# Editing a nanobody against a PSMD12/CSN4-like domain

The target was the PSMD12/CSN4-like N-terminal domain-containing protein from Rotaria magnacalcarata.

Target sequence: MENNCSILIDQTLKECDELLRDGKIHEILHRLYTIEDETRIVRDVIANGKIILSIVQYCYKAQQWNLLAKHVIRYSQMSNQSQQIEMKIVQYLKSCIEEINDVKIKIKLIEILQKTSSPSNLKVESTNICFKKK

Starting nanobody, numbered sequentially along the chain: QVQLQESGGGLVQAGGSLRLSCAASGTISSNYDDGWYRQAPGKQREWVAGIDDDDPPYYADFVKGRFTISRDNAKNTVFLQMNSLKPEDTAVYYCNRHDLDPEGKGVPWGKGTQVTVSS

Here is the predicted structure of the unmutated complex.
Amino acid sequence: MENNCSILIDQTLKECDELLRDGKIHEILHRLYTIEDETRIVRDVIANGKIILSIVQYCYKAQQWNLLAKHVIRYSQMSNQSQQIEMKIVQYLKSCIEEINDVKIKIKLIEILQKTSSPSNLKVESTNICFKKK
Amino acid sequence: QVQLQESGGGLVQAGGSLRLSCAASGTISSNYDDGWYRQAPGKQREWVAGIDDDDPPYYADFVKGRFTISRDNAKNTVFLQMNSLKPEDTAVYYCNRHDLDPEGKGVPWGKGTQVTVSS
């Protein structure tokens, strides 16, 4: 089962590389969605993390900044997300920021990165502390 | 848990039409992407069409112009209108929903609905 899943993932990613050259980011996402869901359901953390990182990478490579933000926020703020995968997403975003010359895009990536670092109730509690003073 | 139930398949002659339905039940987030997939015997499941919140629908090249995906959010139902059917469209058709909320759960595959196109 896990060997069969790994073969399917590798084949799918090769096909997605071709789809990227054809500008078909939405087909890429829909193909990867089913694998992301299935690997998460069976708790294959390694395969699931690989797919999550691939989704993020394809969104960046396709220059689809809103899609990139949407998926980074989702996968970094999942309550059951692996810390290793979250760190790989952060590391990837930092490398993207170093590559981007467009200041508006760079700022958008930095804002996305900041959201990955603070999804917790602690920010809400800090805000509530300020309100309590009133 | 969201559950999906496909219906509307059947036997149709080449050139004919079918409308597939996918009823989603259970607790529903407001942030999800929906897709139709198909699997012919001995082949891998392949993506057919997708519909996301803010974008026009998307289609695989092989169904371009013949199929239309739509959804009725009030009835929590996704549709696939299939026109000009060809024998190579014969497959079991599945819908799937990808929940984009951080707290979203995986959505299991349904049993699918058989579409058979005779020449």

All structures and outcomes here were computed predictions, and none was measured.

## Design 1: Gly50→Leu

Gly50→Leu in the binder was expected to lower affinity for the target sharply. In the parent, this CDR2 glycine only grazed target His30. With leucine, the complex could not be modelled reliably, perhaps because a large side chain had no room there. The starting design remained the parent.

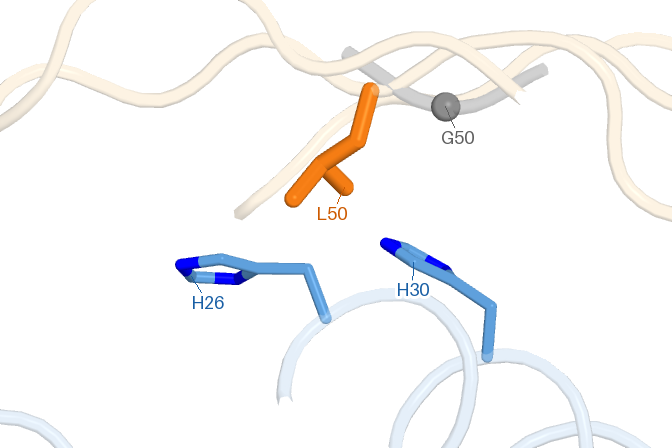
Gly50→Leu near target His26 and His30, with the old side chain in gray, the new one in orange and target residues in blue. These views use one predicted model apiece and draw its polar contacts as dashes; the text goes by what most predictions agree on, which may be fewer bonds.

## Design 2: Gly50→Val/Pro102→Ala/Glu103→Pro

The binder received Gly50→Val/Pro102→Ala/Glu103→Pro, and the predicted outcome was a steep decline in binding. In the parent's CDR3, Pro102 rested against target Gln77 and Glu103 hydrogen-bonded to target Ser79. The variant had no dependable binding position. Valine may have crowded target His30, and shifting the proline may have reshaped the loop, but the effects could not be separated. The edits were dropped.

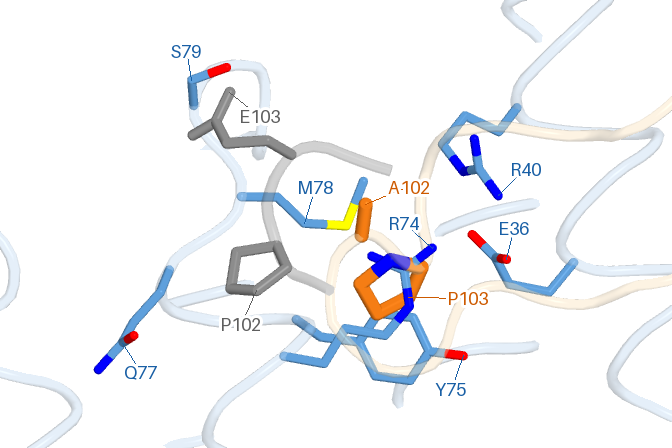
Pro102→Ala/Glu103→Pro laid onto the parent's pose, near target Arg74, Gln77, Met78 and Ser79.

## Design 3: Gly35→Asn/Asp55→Lys/Tyr58→Glu

With Gly35→Asn/Asp55→Lys/Tyr58→Glu, the complex was predicted to form far less readily. Binder Gly35 in CDR1 had only brushed target His30, and Asp55 in CDR2 had only brushed target His26. Tyr58, also in CDR2, had both leaned on His26 and hydrogen-bonded to it. Losing that ring was one possible cause, but the variant's placement was too uncertain to tell. The parent stayed.

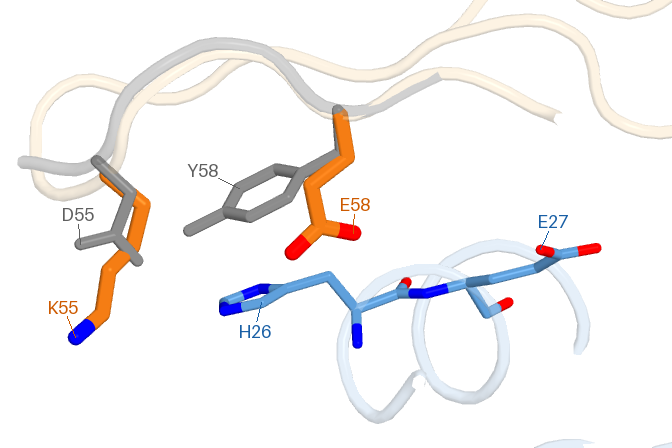
Asp55→Lys/Tyr58→Glu laid onto the parent's pose, near target His26 and Glu27.

## Design 4: Tyr58→Arg

Tyr58→Arg was expected to weaken binding greatly, and was not kept. Tyrosine had offered target His26 a flat ring and a hydrogen bond, while arginine gave no trustworthy model of the complex. Arginine can also form hydrogen bonds, so the result suggested that a long, flexible, charged side chain was a poor substitute for the ring.

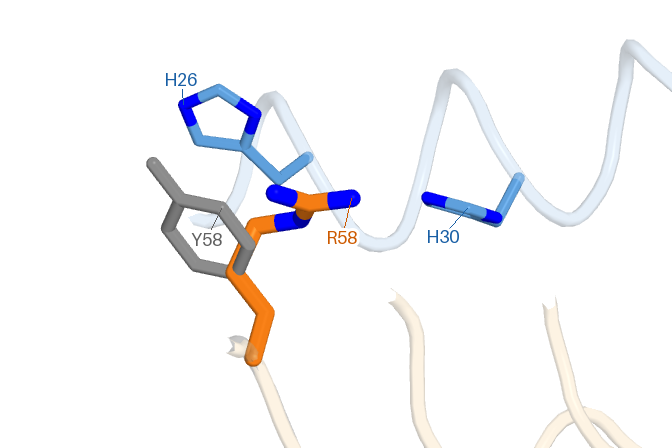
Tyr58→Arg laid onto the parent's pose, near target His26 and His30.

## Design 5: Gly106→Pro

The edit Gly106→Pro brought a predicted improvement in binding. This CDR3 glycine had made only faint contact with target Arg40 and Ile41, whereas proline settled against both and against target Asp37. The backbones of binder Leu100 and Gly104 also gained hydrogen bonds to target Arg74 and Arg40, respectively. Proline adds nonpolar surface and restricts the backbone, so it probably both filled space and steadied the loop. This design became the parent.

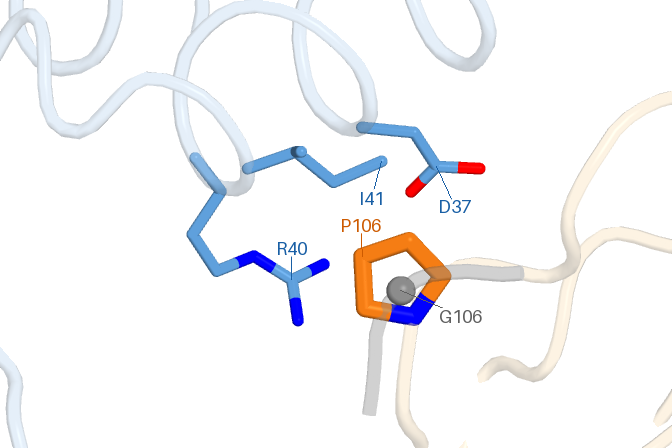
Gly106→Pro beside target Asp37, Arg40 and Ile41.

## Design 6: Gly50→Ser

After Gly50→Ser, the complex was predicted to form less readily. Where glycine had hardly reached target His30, serine pressed against it and made a hydrogen bond, and binder Tyr37 gained a bond to His30 too. However, binder Gly104 lost its backbone bond to target Arg40, and binder Trp109 lost its contact with target Thr34. Even a small side chain seemed to shift the binder at a cost elsewhere, so glycine was retained.

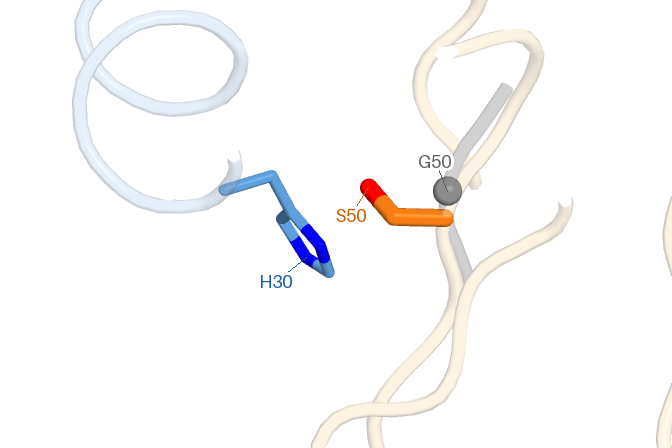
Gly50→Ser beside target His30.

## Design 7: Leu100→His

Leu100→His in CDR3 was expected to raise affinity for the target. Both residues lay against target Tyr33 and Lys70 and made a backbone hydrogen bond to target Arg74, so the contacts did not explain the gain. A polar ring may simply have suited these aromatic and charged neighbours better than leucine did. The edit was carried into the new parent.

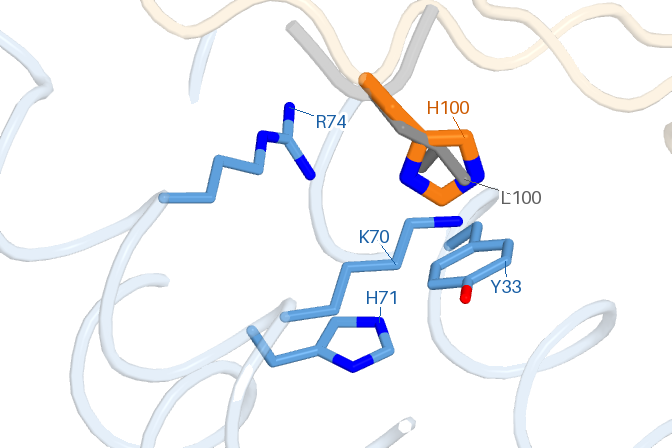
Leu100→His among target Tyr33, Lys70, His71 and Arg74.

## Design 8: Pro102→Leu

Pro102→Leu was introduced next, and predicted binding fell markedly. Proline had sat against target Gln77 and Met78, but leucine met target Tyr75 instead. Binder His98 and Asp99 lost their hydrogen bonds to target Arg74, while binder His100 left target Lys70 and made new contacts with Arg74. This rearrangement suggested that proline had been holding CDR3 in shape. The parent was unchanged.

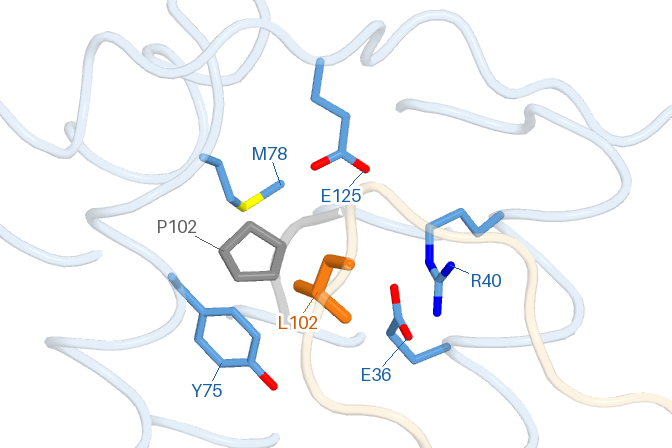
Pro102→Leu with the parent laid onto the new pose, near target Glu36, Arg40, Tyr75 and Met78.

## Design 9: Tyr58→His

With Tyr58→His, the complex was predicted to form about as readily as before. Histidine still lay against target His26, though without tyrosine's hydrogen bond. Set beside the arginine result, this implied that the ring mattered more than the bond. With no clear gain, the edit was not carried forward.

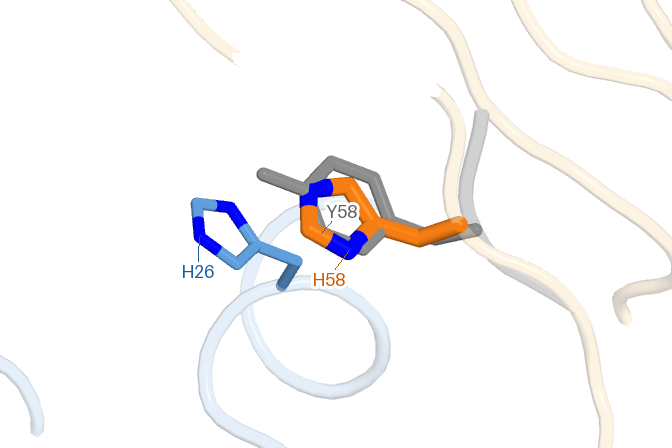
Tyr58→His beside target His26.

## Design 10: Gly50→Ser/Asp52→Val/Pro102→Asp

Gly50→Ser/Asp52→Val/Pro102→Asp was expected to lower affinity severely, and no reliable complex emerged. Valine could not reproduce the hydrogen bond from CDR2 Asp52 to target His30, and aspartate replaced the proline that had rested on target Gln77 and Met78. Ser50 had already been unfavorable alone, but each edit's share of this larger loss was unknown. None was kept.

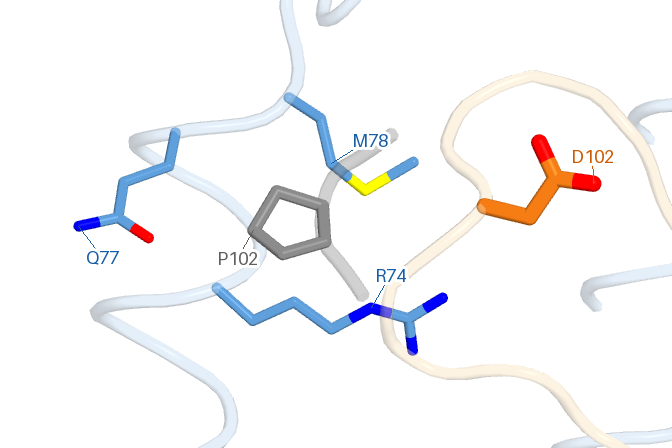
Pro102→Asp laid onto the parent's pose, near target Arg74, Gln77 and Met78.

## Design 11: His98→Leu

The binder was given His98→Leu, and the computed outcome was a large decline in binding. This CDR3 histidine had lain against target Tyr33 and hydrogen-bonded to target Asp37 and Arg74. The leucine variant could not be placed with confidence. Its side chain had neither a ring nor polar atoms, which probably left those partners poorly matched. The parent stood.

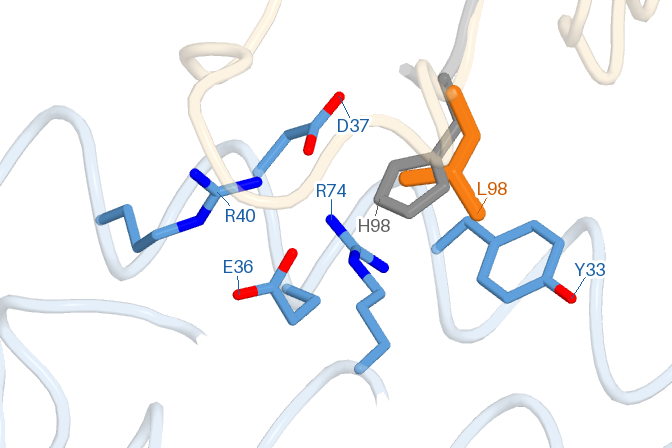
His98→Leu laid onto the parent's pose, near target Tyr33, Glu36, Asp37 and Arg74.

## Design 12: Asp33→Ser/Tyr58→Phe/His98→Tyr

With Asp33→Ser/Tyr58→Phe/His98→Tyr, the complex was predicted to form more readily. Binder Asp33 in CDR1 had formed a salt bridge with target Lys70 at the start, but in the parent it only skimmed target His30 and Tyr33. Serine fitted against Tyr33. Binder Phe58 kept the ring contact with target His26 and gave up the hydrogen bond.

Binder Tyr98 contacted target Tyr33, Glu36, Asp37 and Arg74. It kept histidine's hydrogen bond to Arg74 and exchanged the one to Asp37 for one to Glu36, while binder Pro102 gained contact with Arg74. A longer ring with a polar tip plausibly suited this charged site, although no edit could be credited alone. All were carried into the new parent.

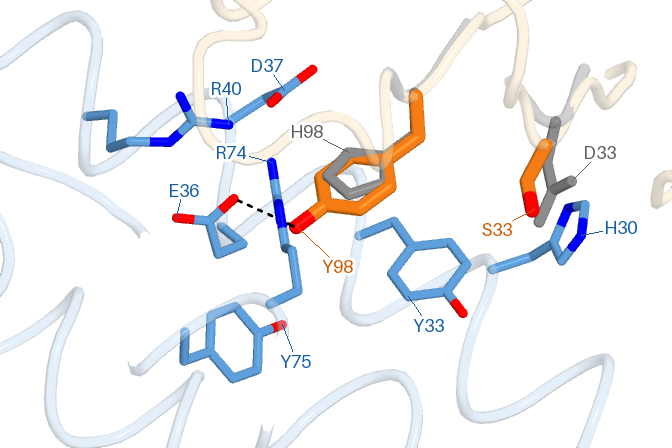
Asp33→Ser/His98→Tyr among target His30, Tyr33, Glu36, Asp37 and Arg74.

## Design 13: Val107→Thr

Val107→Thr in CDR3 was expected to leave affinity essentially intact. Both residues hydrogen-bonded to target Asp37 through the backbone, which likely explained why a similarly shaped side chain was tolerated. A bond between framework Gln44 and target Gln11 disappeared with little apparent cost. The parent was retained.

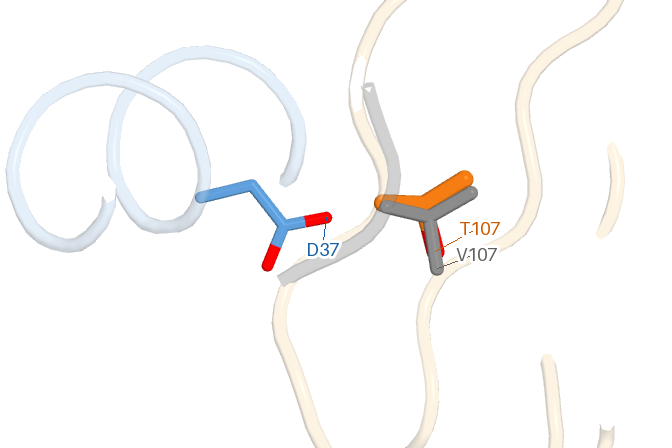
Val107→Thr beside target Asp37.

## Design 14: Gly35→Ile/Phe58→Ile/Tyr98→Ala

The edits Gly35→Ile/Phe58→Ile/Tyr98→Ala led to a steep predicted decline, with no credible arrangement of the complex. They added bulk where glycine had grazed target His30, removed the ring facing target His26, and cut away the tyrosine that had reached target Glu36 and Arg74. Any of these could have been responsible, and all were discarded.

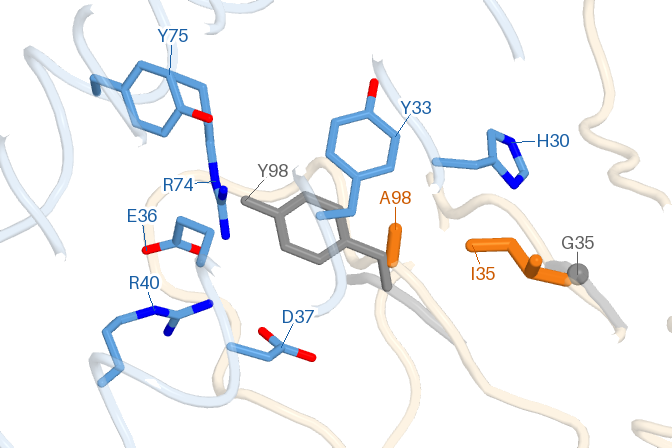
Gly35→Ile/Tyr98→Ala laid onto the parent's pose, near target His30, Tyr33, Glu36, Asp37 and Arg74.

## Design 15: Tyr98→Leu

After Tyr98→Leu, the complex was predicted to form much less readily and could not be modelled dependably. Leucine could replace neither tyrosine's ring against target Tyr33 nor its hydrogen bonds to target Glu36 and Arg74. As with His98→Leu, nonpolar bulk alone appeared insufficient here. The edit was dropped.

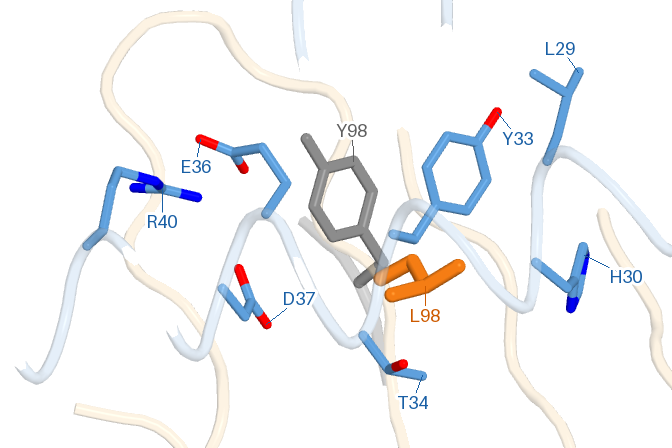
Tyr98→Leu laid onto the parent's pose, near target Tyr33, Glu36, Asp37 and Arg40.

## The best design and what the predictions favored

Design 12 was the best overall, carrying Asp33→Ser/Tyr58→Phe/His98→Tyr/Leu100→His/Gly106→Pro. Its interface was modelled with confidence, and its predicted binding was far better than that of the starting design.

Final sequence: QVQLQESGGGLVQAGGSLRLSCAASGTISSNYSDGWYRQAPGKQREWVAGIDDDDPPFYADFVKGRFTISRDNAKNTVFLQMNSLKPEDTAVYYCNRYDHDPEGKPVPWGKGTQVTVSS

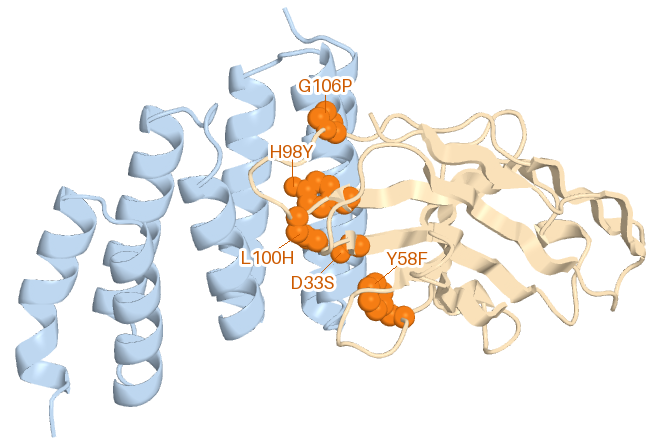
The final complex, with the target in pale blue, the binder in pale orange and side chains that differ from the start as orange spheres.

Much of the modelled interface was carried by CDR3, lying across target Tyr33, Glu36, Asp37, Arg40 and Arg74. The predictions favored a ring capable of hydrogen bonding at binder position 98, tyrosine in the best design, and histidine over leucine at 100. They also favored proline at 102 and 106, probably to shape a loop whose backbone bonded to the target. Position 107 accepted valine or threonine.

Outside CDR3, the predictions favored a ring at binder position 58 against target His26, with the hydrogen bond optional, and glycine at 50 beside target His30. Serine at binder position 33 was compatible but never tested alone. Other binder residues supported the interface without being probed individually: Asp52 bonded to target His30, while in the framework Tyr37, Trp47 and Trp109 lined the target helix from Glu27 to Glu38, and Asp61 formed a salt bridge with target Lys24.

The predictions argued against adding a side chain at binder position 50, arginine at 58, and leucine at 98 or 102. Replacing binder Gly35 also looked risky, though it was only tried alongside other edits.